Researcher: The target is tRNA threonylcarbamoyladenosine biosynthesis protein TsaE, from Aquificota.

Target sequence: MKIEINSLKELKEFTTKLIECLKGNEIILLYGNLGAGKTTFTKYLVSSINPELEDEVNSPTFTVMNIYETEKFTIYHIDLYRVKEFDITDIVGTGIIVIEWSEYINLEDIDNPVLRIKIDMKGDKRVLNIDFNDSYYMKECLNNYLKGQSP

Starting minibinder: NFAPGYSAENFPDMTVSEALDALARLREQIDLMEAHIARELARGPGAGVERRLGRYRRNHRFFRDRAAAVRAVLLERLANGHSPEDDPRRRR

Folding the sequences together gives this model.
Amino acid sequence: MKIEINSLKELKEFTTKLIECLKGNEIILLYGNLGAGKTTFTKYLVSSINPELEDEVNSPTFTVMNIYETEKFTIYHIDLYRVKEFDITDIVGTGIIVIEWSEYINLEDIDNPVLRIKIDMKGDKRVLNIDFNDSYYMKECLNNYLKGQSP
Amino acid sequence: NFAPGYSAENFPDMTVSEALDALARLREQIDLMEAHIARELARGPGAGVERRLGRYRRNHRFFRDRAAAVRAVLLERLANGHSPEDDPRRRR
Repeated sequence: MKIEINSLKELKEFTTKLIECLKGNEIILLYGNLGAGKTTFTKYLVSSINPELEDEVNSPTFTVMNIYETEKFTIYHIDLYRVKEFDITDIVGTGIIVIEWSEYINLEDIDNPVLRIKIDMKGDKRVLNIDFNDSYYMKECLNNYLKGQSP
Repeated sequence: NFAPGYSAENFPDMTVSEALDALARLREQIDLMEAHIARELARGPGAGVERRLGRYRRNHRFFRDRAAAVRAVLLERLANGHSPEDDPRRRR
């Protein structure tokens, strides 16, 4: 699924709808270069549930993991840029796990739903390339949202 | 070193200001885990208590170990003459 994002407002609208499609056990793998919007995506994912947490969401580059307790889901925000191995076994199934620089994660023994989002810069715009990886309920939910959206 | 990325060599570009910010955020995470642990212990035995306590204690240990690693880098930078005022974000 390919989604064009032309503003921060459109990114917020997307993350709000994505939250409505999540069950609370998903792993979201974020791909993209520095400045592509991976941390901003996570900021709006969190603030779509709890707007007061928006300014608390920061890059976990040096902390490796930040935990946000929202009213709906626990959200784990992980950055593997500096840590090549990180074991998520203890937190899988306890919340949404958002991973930046996910090339280093091993998911071989994990059956939880995985969503892959590649963020590409295209001038002033962003393009989200979404692979649902057999998560058909998310694909159906987001397709219904996108069909109902004006341009 | 009992966790990957513990040593200072994994933070070659972390400034004093960035280390201070990371420690503040790690303190917030540590306090949150301690509050969750205290709340579970006050409730006493029940369904899922042991599993939640295990998770909170493991996350608490992770944040404490992370804080120790960041603190070691901070001390190394300070010993080499760096300061928060050398960070362009903090020179104002």

Modeller: All structures and binding effects here are computed predictions, not experimental measurements.

Researcher: The first round pairs N59F with F63V in the binder's second helix. Asn59 rests against target Ile67, and Phe63 against target Met65 and Ile67. Is the pair favourable or unfavourable for binding?

Modeller: Unfavourable, by prediction, so the starting design remains the parent. The variant has no reliable docked position, and neither substitution can be blamed individually.

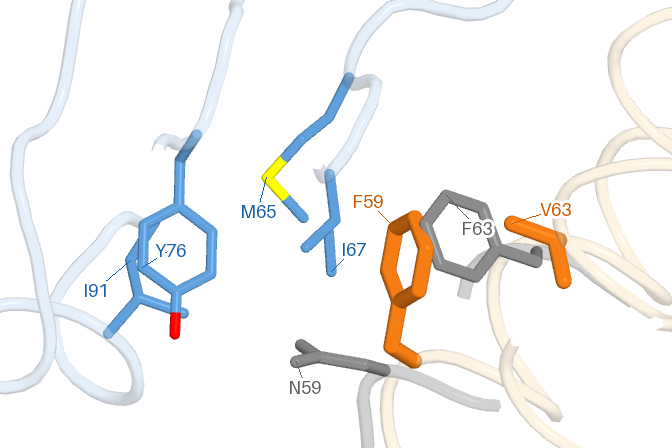
N59F and F63V near target Met65 and Ile67, with old side chains gray, new ones orange and target residues blue. Dashes in these pictures mark polar contacts in a single prediction; the discussion ignores those that don't recur across predictions.

Researcher: Y6I replaces a binder loop tyrosine with no stable target contact. Does this variant hold on more tightly?

Modeller: Seemingly not; its predicted grip loosens, and the parent stays. No dependable pose emerges, and the contacts don't explain the loss.

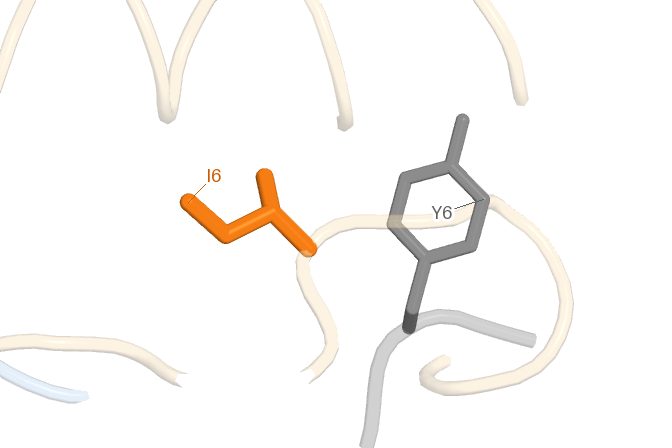
Y6I, with no target residue near enough to draw.

Researcher: R66V replaces a second-helix arginine lying against target Thr63 and Val64. Briefly, what happens to binding?

Modeller: It is predicted to improve, making this the parent. Val66 keeps both contacts, and binder Tyr6 now meets target Val83. A compact, uncharged side chain may suit this patch better than a long, charged one.

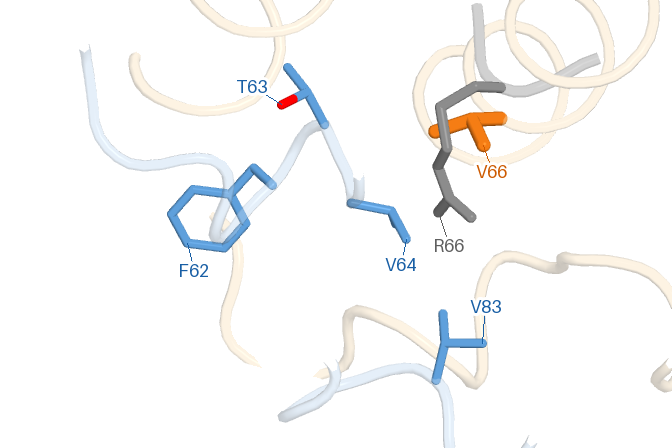
R66V with target Phe62, Thr63, Val64 and Val83.

Researcher: M14I changes a binder loop methionine that touches target Phe62. Would dropping it from the panel mean missing a better binder?

Modeller: No, predicted binding is about the same, so Met14 stays. Isoleucine meets the same ring, apparently an even hydrophobic exchange.

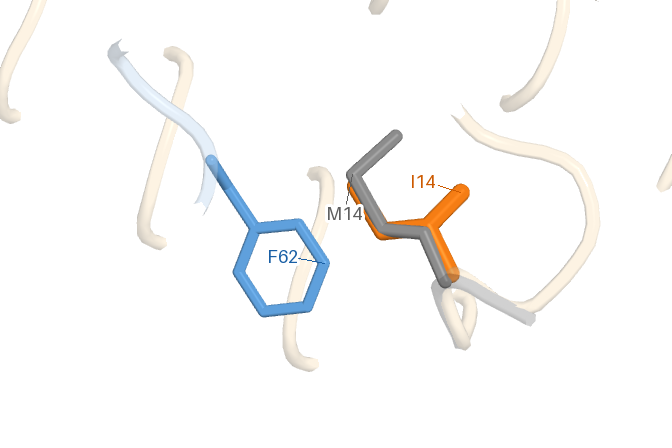
M14I beside target Phe62.

Researcher: M14V puts valine at that same contact with target Phe62. Is it favourable or unfavourable?

Modeller: Strongly unfavourable in the prediction, so the parent stands. The variant cannot be placed reliably. Valine may offer the ring too little surface, at least in this parent.

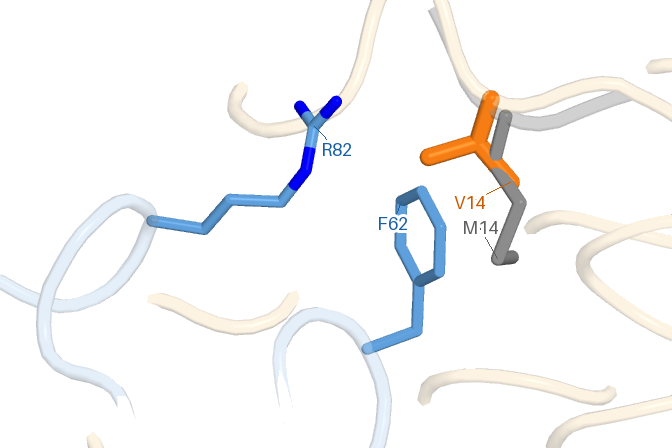
M14V near target Phe62 and Arg82.

Researcher: L26F and R55K come together. Leu26, in the binder's first helix, touches target Thr63, while Arg55, in the second, touches target Thr94. Does this variant hold tighter?

Modeller: Seemingly not; its modelled grip loosens greatly, and neither is kept. There is no trustworthy pose to inspect, and either substitution could be responsible.

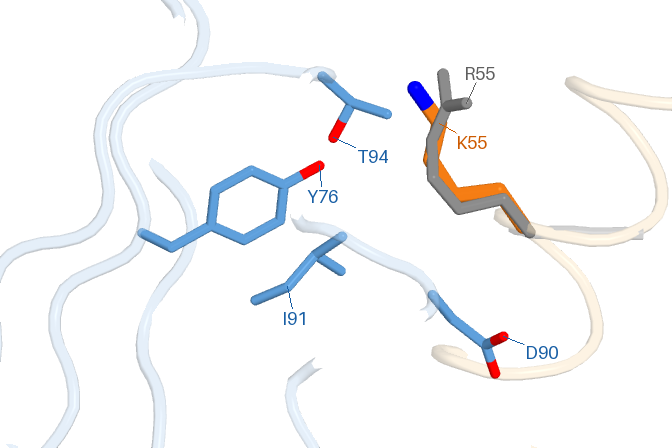
R55K, with the variant laid onto the parent's pose, near target Asp90, Ile91 and Thr94.

Researcher: L26Y alone replaces the leucine resting on target Thr63. Its effect on binding?

Modeller: A large predicted impairment, so Leu26 stays. Again no clear pose emerges. Both variants with a ring here fare badly, suggesting too little room for an aromatic side chain.

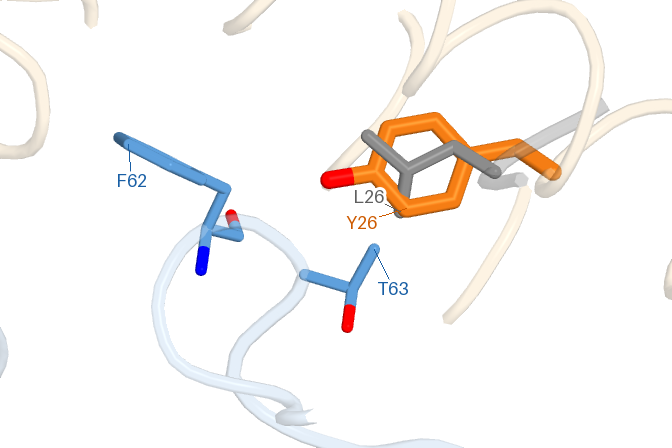
L26Y near target Phe62 and Thr63.

Researcher: A3D changes a binder loop alanine with no lasting target contact. Would I miss a better binder by omitting it?

Modeller: No, it is expected to bind about the same, and Ala3 stays. Aspartate finds no steady partner either, which may be why its charge matters little.

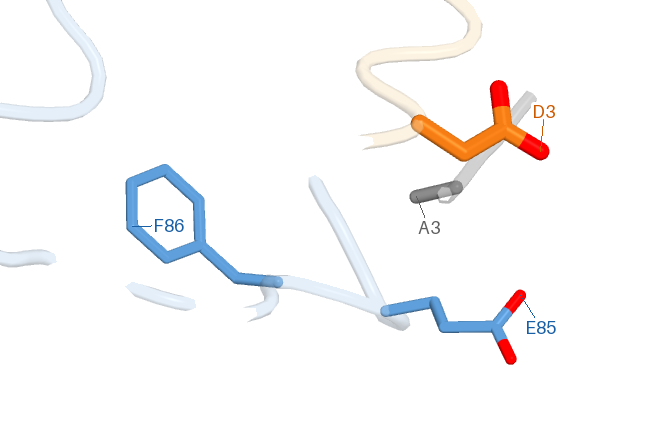
A3D near target Glu85 and Phe86.

Researcher: F11W enlarges a binder loop ring that lies against target Phe62 and Arg82. Favourable or unfavourable?

Modeller: Neither; the prediction looks neutral, and the parent is unchanged. Tryptophan meets the same residues, so its extra bulk seems to add nothing.

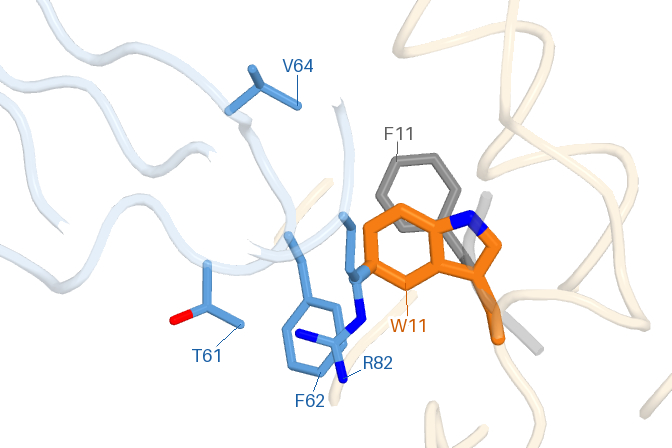
F11W with target Phe62 and Arg82.

Researcher: N59L changes the second-helix asparagine, which in this parent only grazes target Met65, Ile67, Tyr76 and Ile91. Does the variant hold on more tightly?

Modeller: Seemingly yes, with a large predicted gain, and it becomes the parent. Leu59 settles against target Ile67. Binder Phe2 also gains contact with target Asp90 and Ile91, plus a hydrogen bond between its backbone and that of target Asp87. Leucine probably suits this largely nonpolar patch better than a polar amide does. The earlier phenylalanine may have been too bulky, but F63V confounds that comparison.

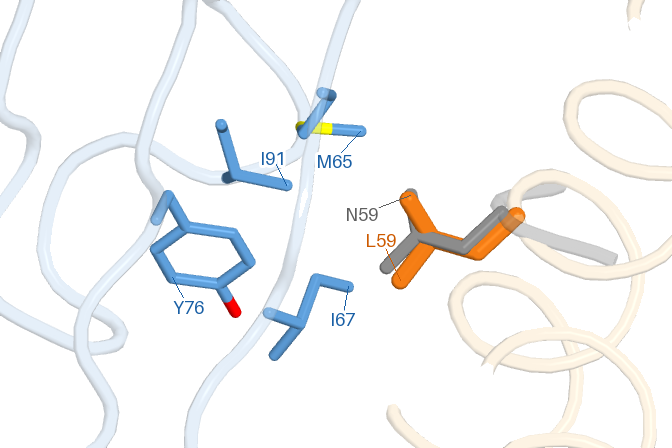
N59L among target Met65, Ile67, Tyr76 and Ile91.

Researcher: M14I returns on this parent, where Met14 still touches target Phe62. Briefly, what does it do?

Modeller: It has no appreciable predicted effect, so the parent stays. Isoleucine again appears to replace methionine evenly against the ring.

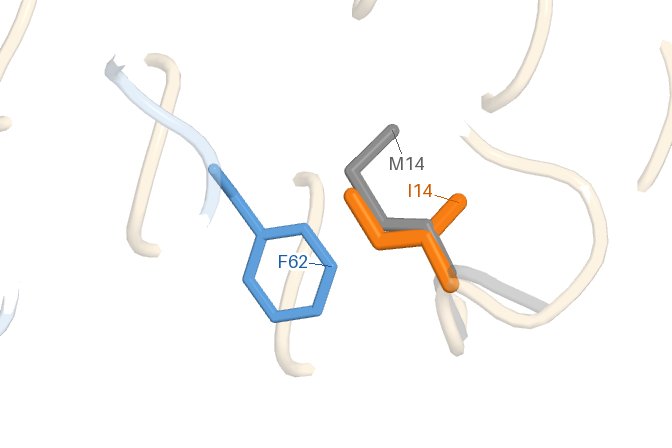
M14I next to target Phe62.

Researcher: N10H replaces a binder loop asparagine that hydrogen-bonds to the backbone of target Arg82. Would dropping it cost me a better binder?

Modeller: No, computed binding is similar, and Asn10 stays. Histidine has a backbone hydrogen bond with target Arg82 and touches target Val83, an added contact that brings no evident benefit.

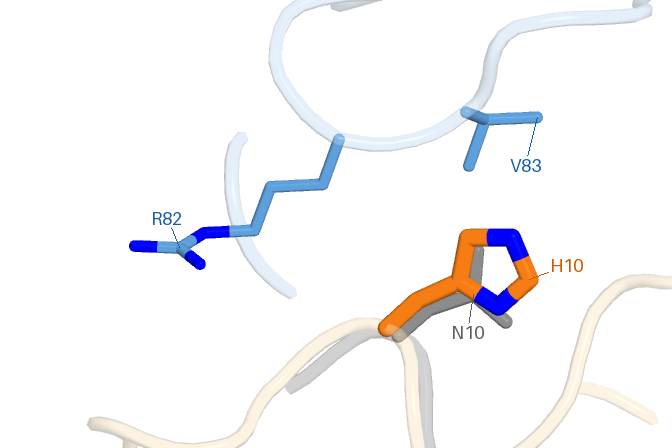
N10H with target Arg82 and Val83.

Researcher: F11E puts an acid in place of the ring touching target Phe62 and Arg82. Is that favourable or unfavourable?

Modeller: Neither; it is predicted to be neutral and is not carried forward. Glutamate only brushes target Arg82, which suggests the original ring's packing is dispensable.

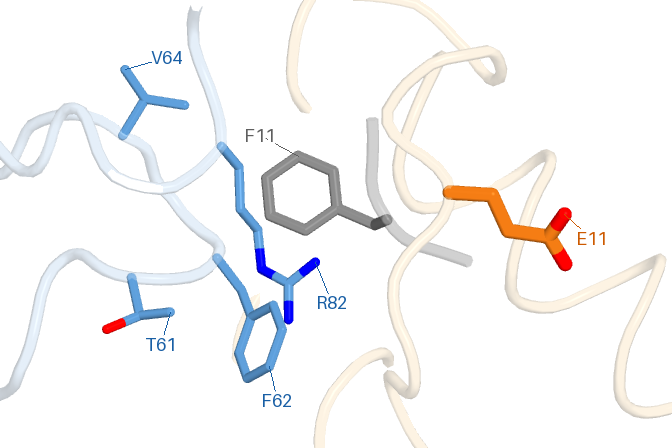
F11E near target Phe62 and Arg82.

Researcher: M14W puts tryptophan where methionine meets target Phe62. Does it hold the target more tightly?

Modeller: Seemingly not; the predicted grip loosens, and the parent stands. Trp14 still meets target Phe62, and binder Tyr6 gains a hydrogen bond to that residue's backbone. However, binder Ala22 loses target Phe62, and binder Val66 loses target Val64. The large ring may shift the surrounding packing.

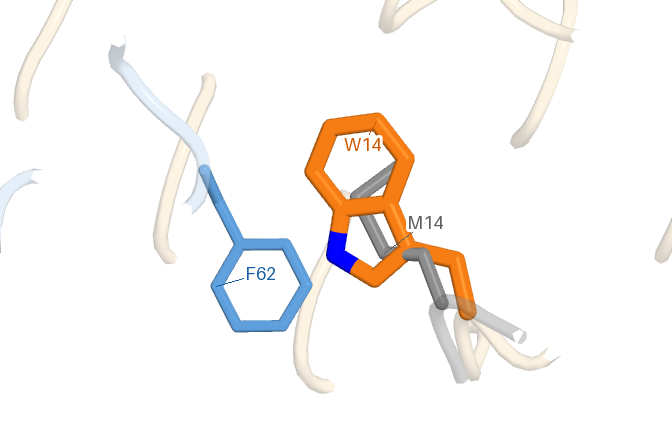
M14W beside target Phe62.

Researcher: F11Y and M14I are combined in the binder loop. Both old residues touch target Phe62, and Phe11 also touches target Arg82. Their effect on binding?

Modeller: A predicted improvement, and both enter the parent. The contacts persist, and Tyr11 adds a hydrogen bond to the backbone of target Phe62. Binder Leu32 gains target Ile67, while binder Ala22 loses target Phe62. Since M14I alone looks neutral, tyrosine probably contributes, perhaps through its hydroxyl, though it may need Ile14 alongside.

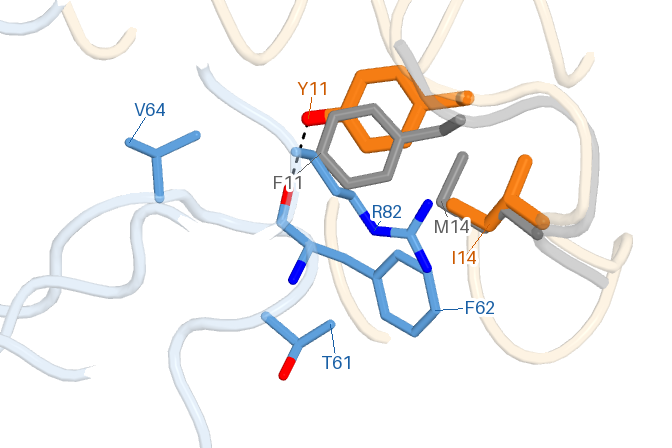
F11Y and M14I with target Thr61, Phe62, Val64 and Arg82.

Researcher: F62A changes the binder's own Phe62, which reaches from the second helix to target Val64, Met65 and Phe86. Would leaving it out mean missing a better binder?

Modeller: No, drop it; predicted binding declines. Alanine makes no steady contact. Binder Phe2 gains target Met65 but loses target Asp90 and Ile91, and binder Ala3 loses target Phe86. The ring probably both covers a hydrophobic patch and helps seat the binder's N-terminal loop.

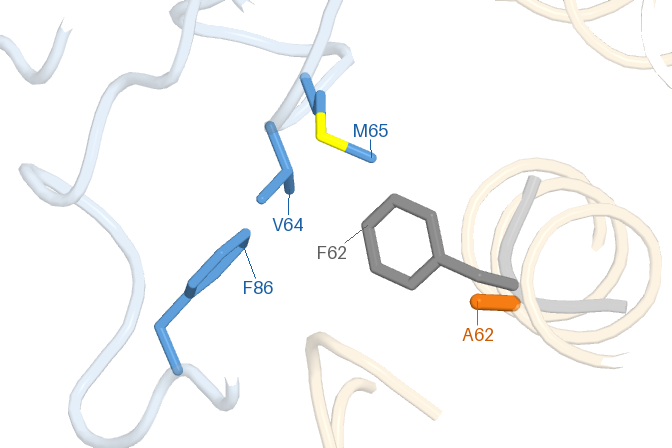
Binder F62A with target Val64, Met65 and Phe86.

Researcher: Y11V and I14V shrink two binder loop residues touching target Phe62. Tyr11 also bonds to its backbone and touches target Arg82. Favourable or unfavourable?

Modeller: Neither; the pair is modelled as neutral, and the parent stays. Both valines reach target Phe62. Binder Ala22 regains that ring and binder Arg25 meets target Thr63, while binder Leu32 and Met33 lose target Ile67. The tyrosine's hydrogen bond thus seems inessential, and the earlier cost of Val14 appears to depend on the surrounding sequence.

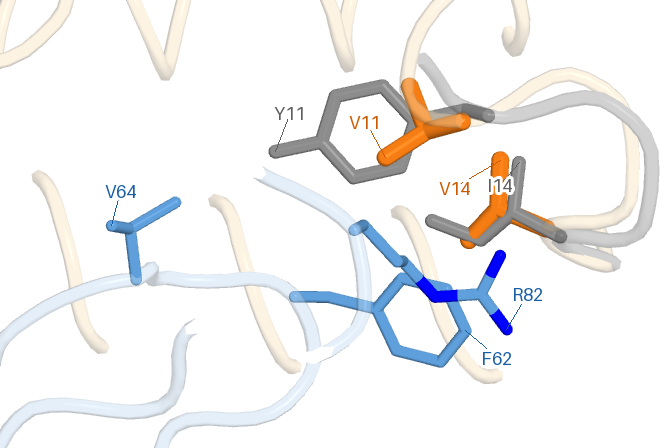
Y11V and I14V with target Phe62, Val64 and Arg82.

Researcher: I14L moves the branch point of the binder side chain resting on target Phe62. Does this variant hold tighter?

Modeller: Seemingly not; its predicted grip stays similar, and Ile14 remains. Leucine keeps the contact, presumably offering comparable hydrophobic surface.

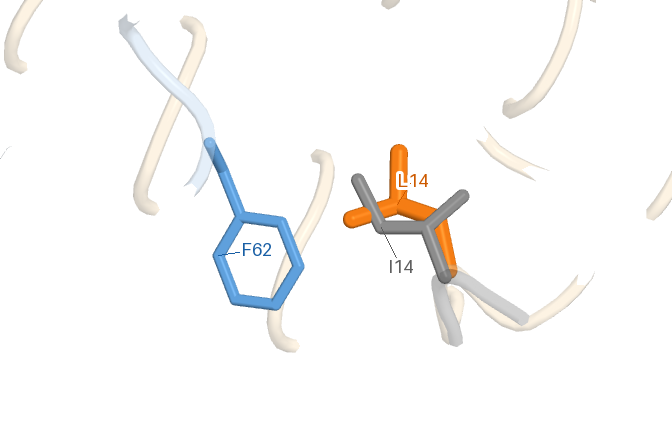
I14L beside target Phe62.

Researcher: Which design ranks best overall?

Modeller: The one carrying F11Y, M14I, N59L and R66V. It is predicted to bind far better than the start, with a confidently modelled interface.

Its sequence: NFAPGYSAENYPDITVSEALDALARLREQIDLMEAHIARELARGPGAGVERRLGRYRRLHRFFRDVAAAVRAVLLERLANGHSPEDDPRRRR

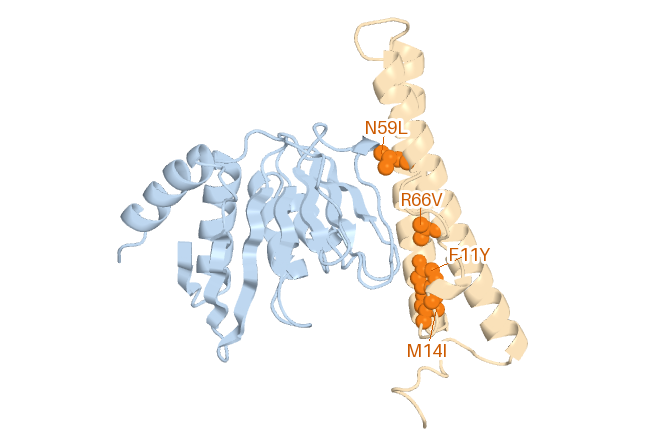
The final complex, with the target pale blue, the binder pale orange and side chains that differ from the start as orange spheres.

Researcher: What does this target want from a binder?

Modeller: The predictions favour a nonpolar face on the binder's second helix: leucine at 59 against target Ile67 and Ile91, phenylalanine at 62 across target Val64, Met65 and Phe86, and valine at 66 against target Thr63 and Val64. Binder Phe63 covers target Met65 and Ile67, though no round isolates its contribution.

Around target Phe62, they favour a medium-sized hydrophobic residue at binder position 14, such as methionine, isoleucine or leucine. Position 11 is tolerant, although tyrosine paired with Ile14 ranks above phenylalanine. Modelled salt bridges join binder Asp13 to target Arg82 and binder Arg58 to target Asp90, but their importance is untested.

In the binder, the predictions argue against aromatic residues in place of Leu26, tryptophan at 14, isoleucine at 6 and trimming Phe62 to alanine. Valine at 14 is a risk, tolerated in one setting and very costly in another.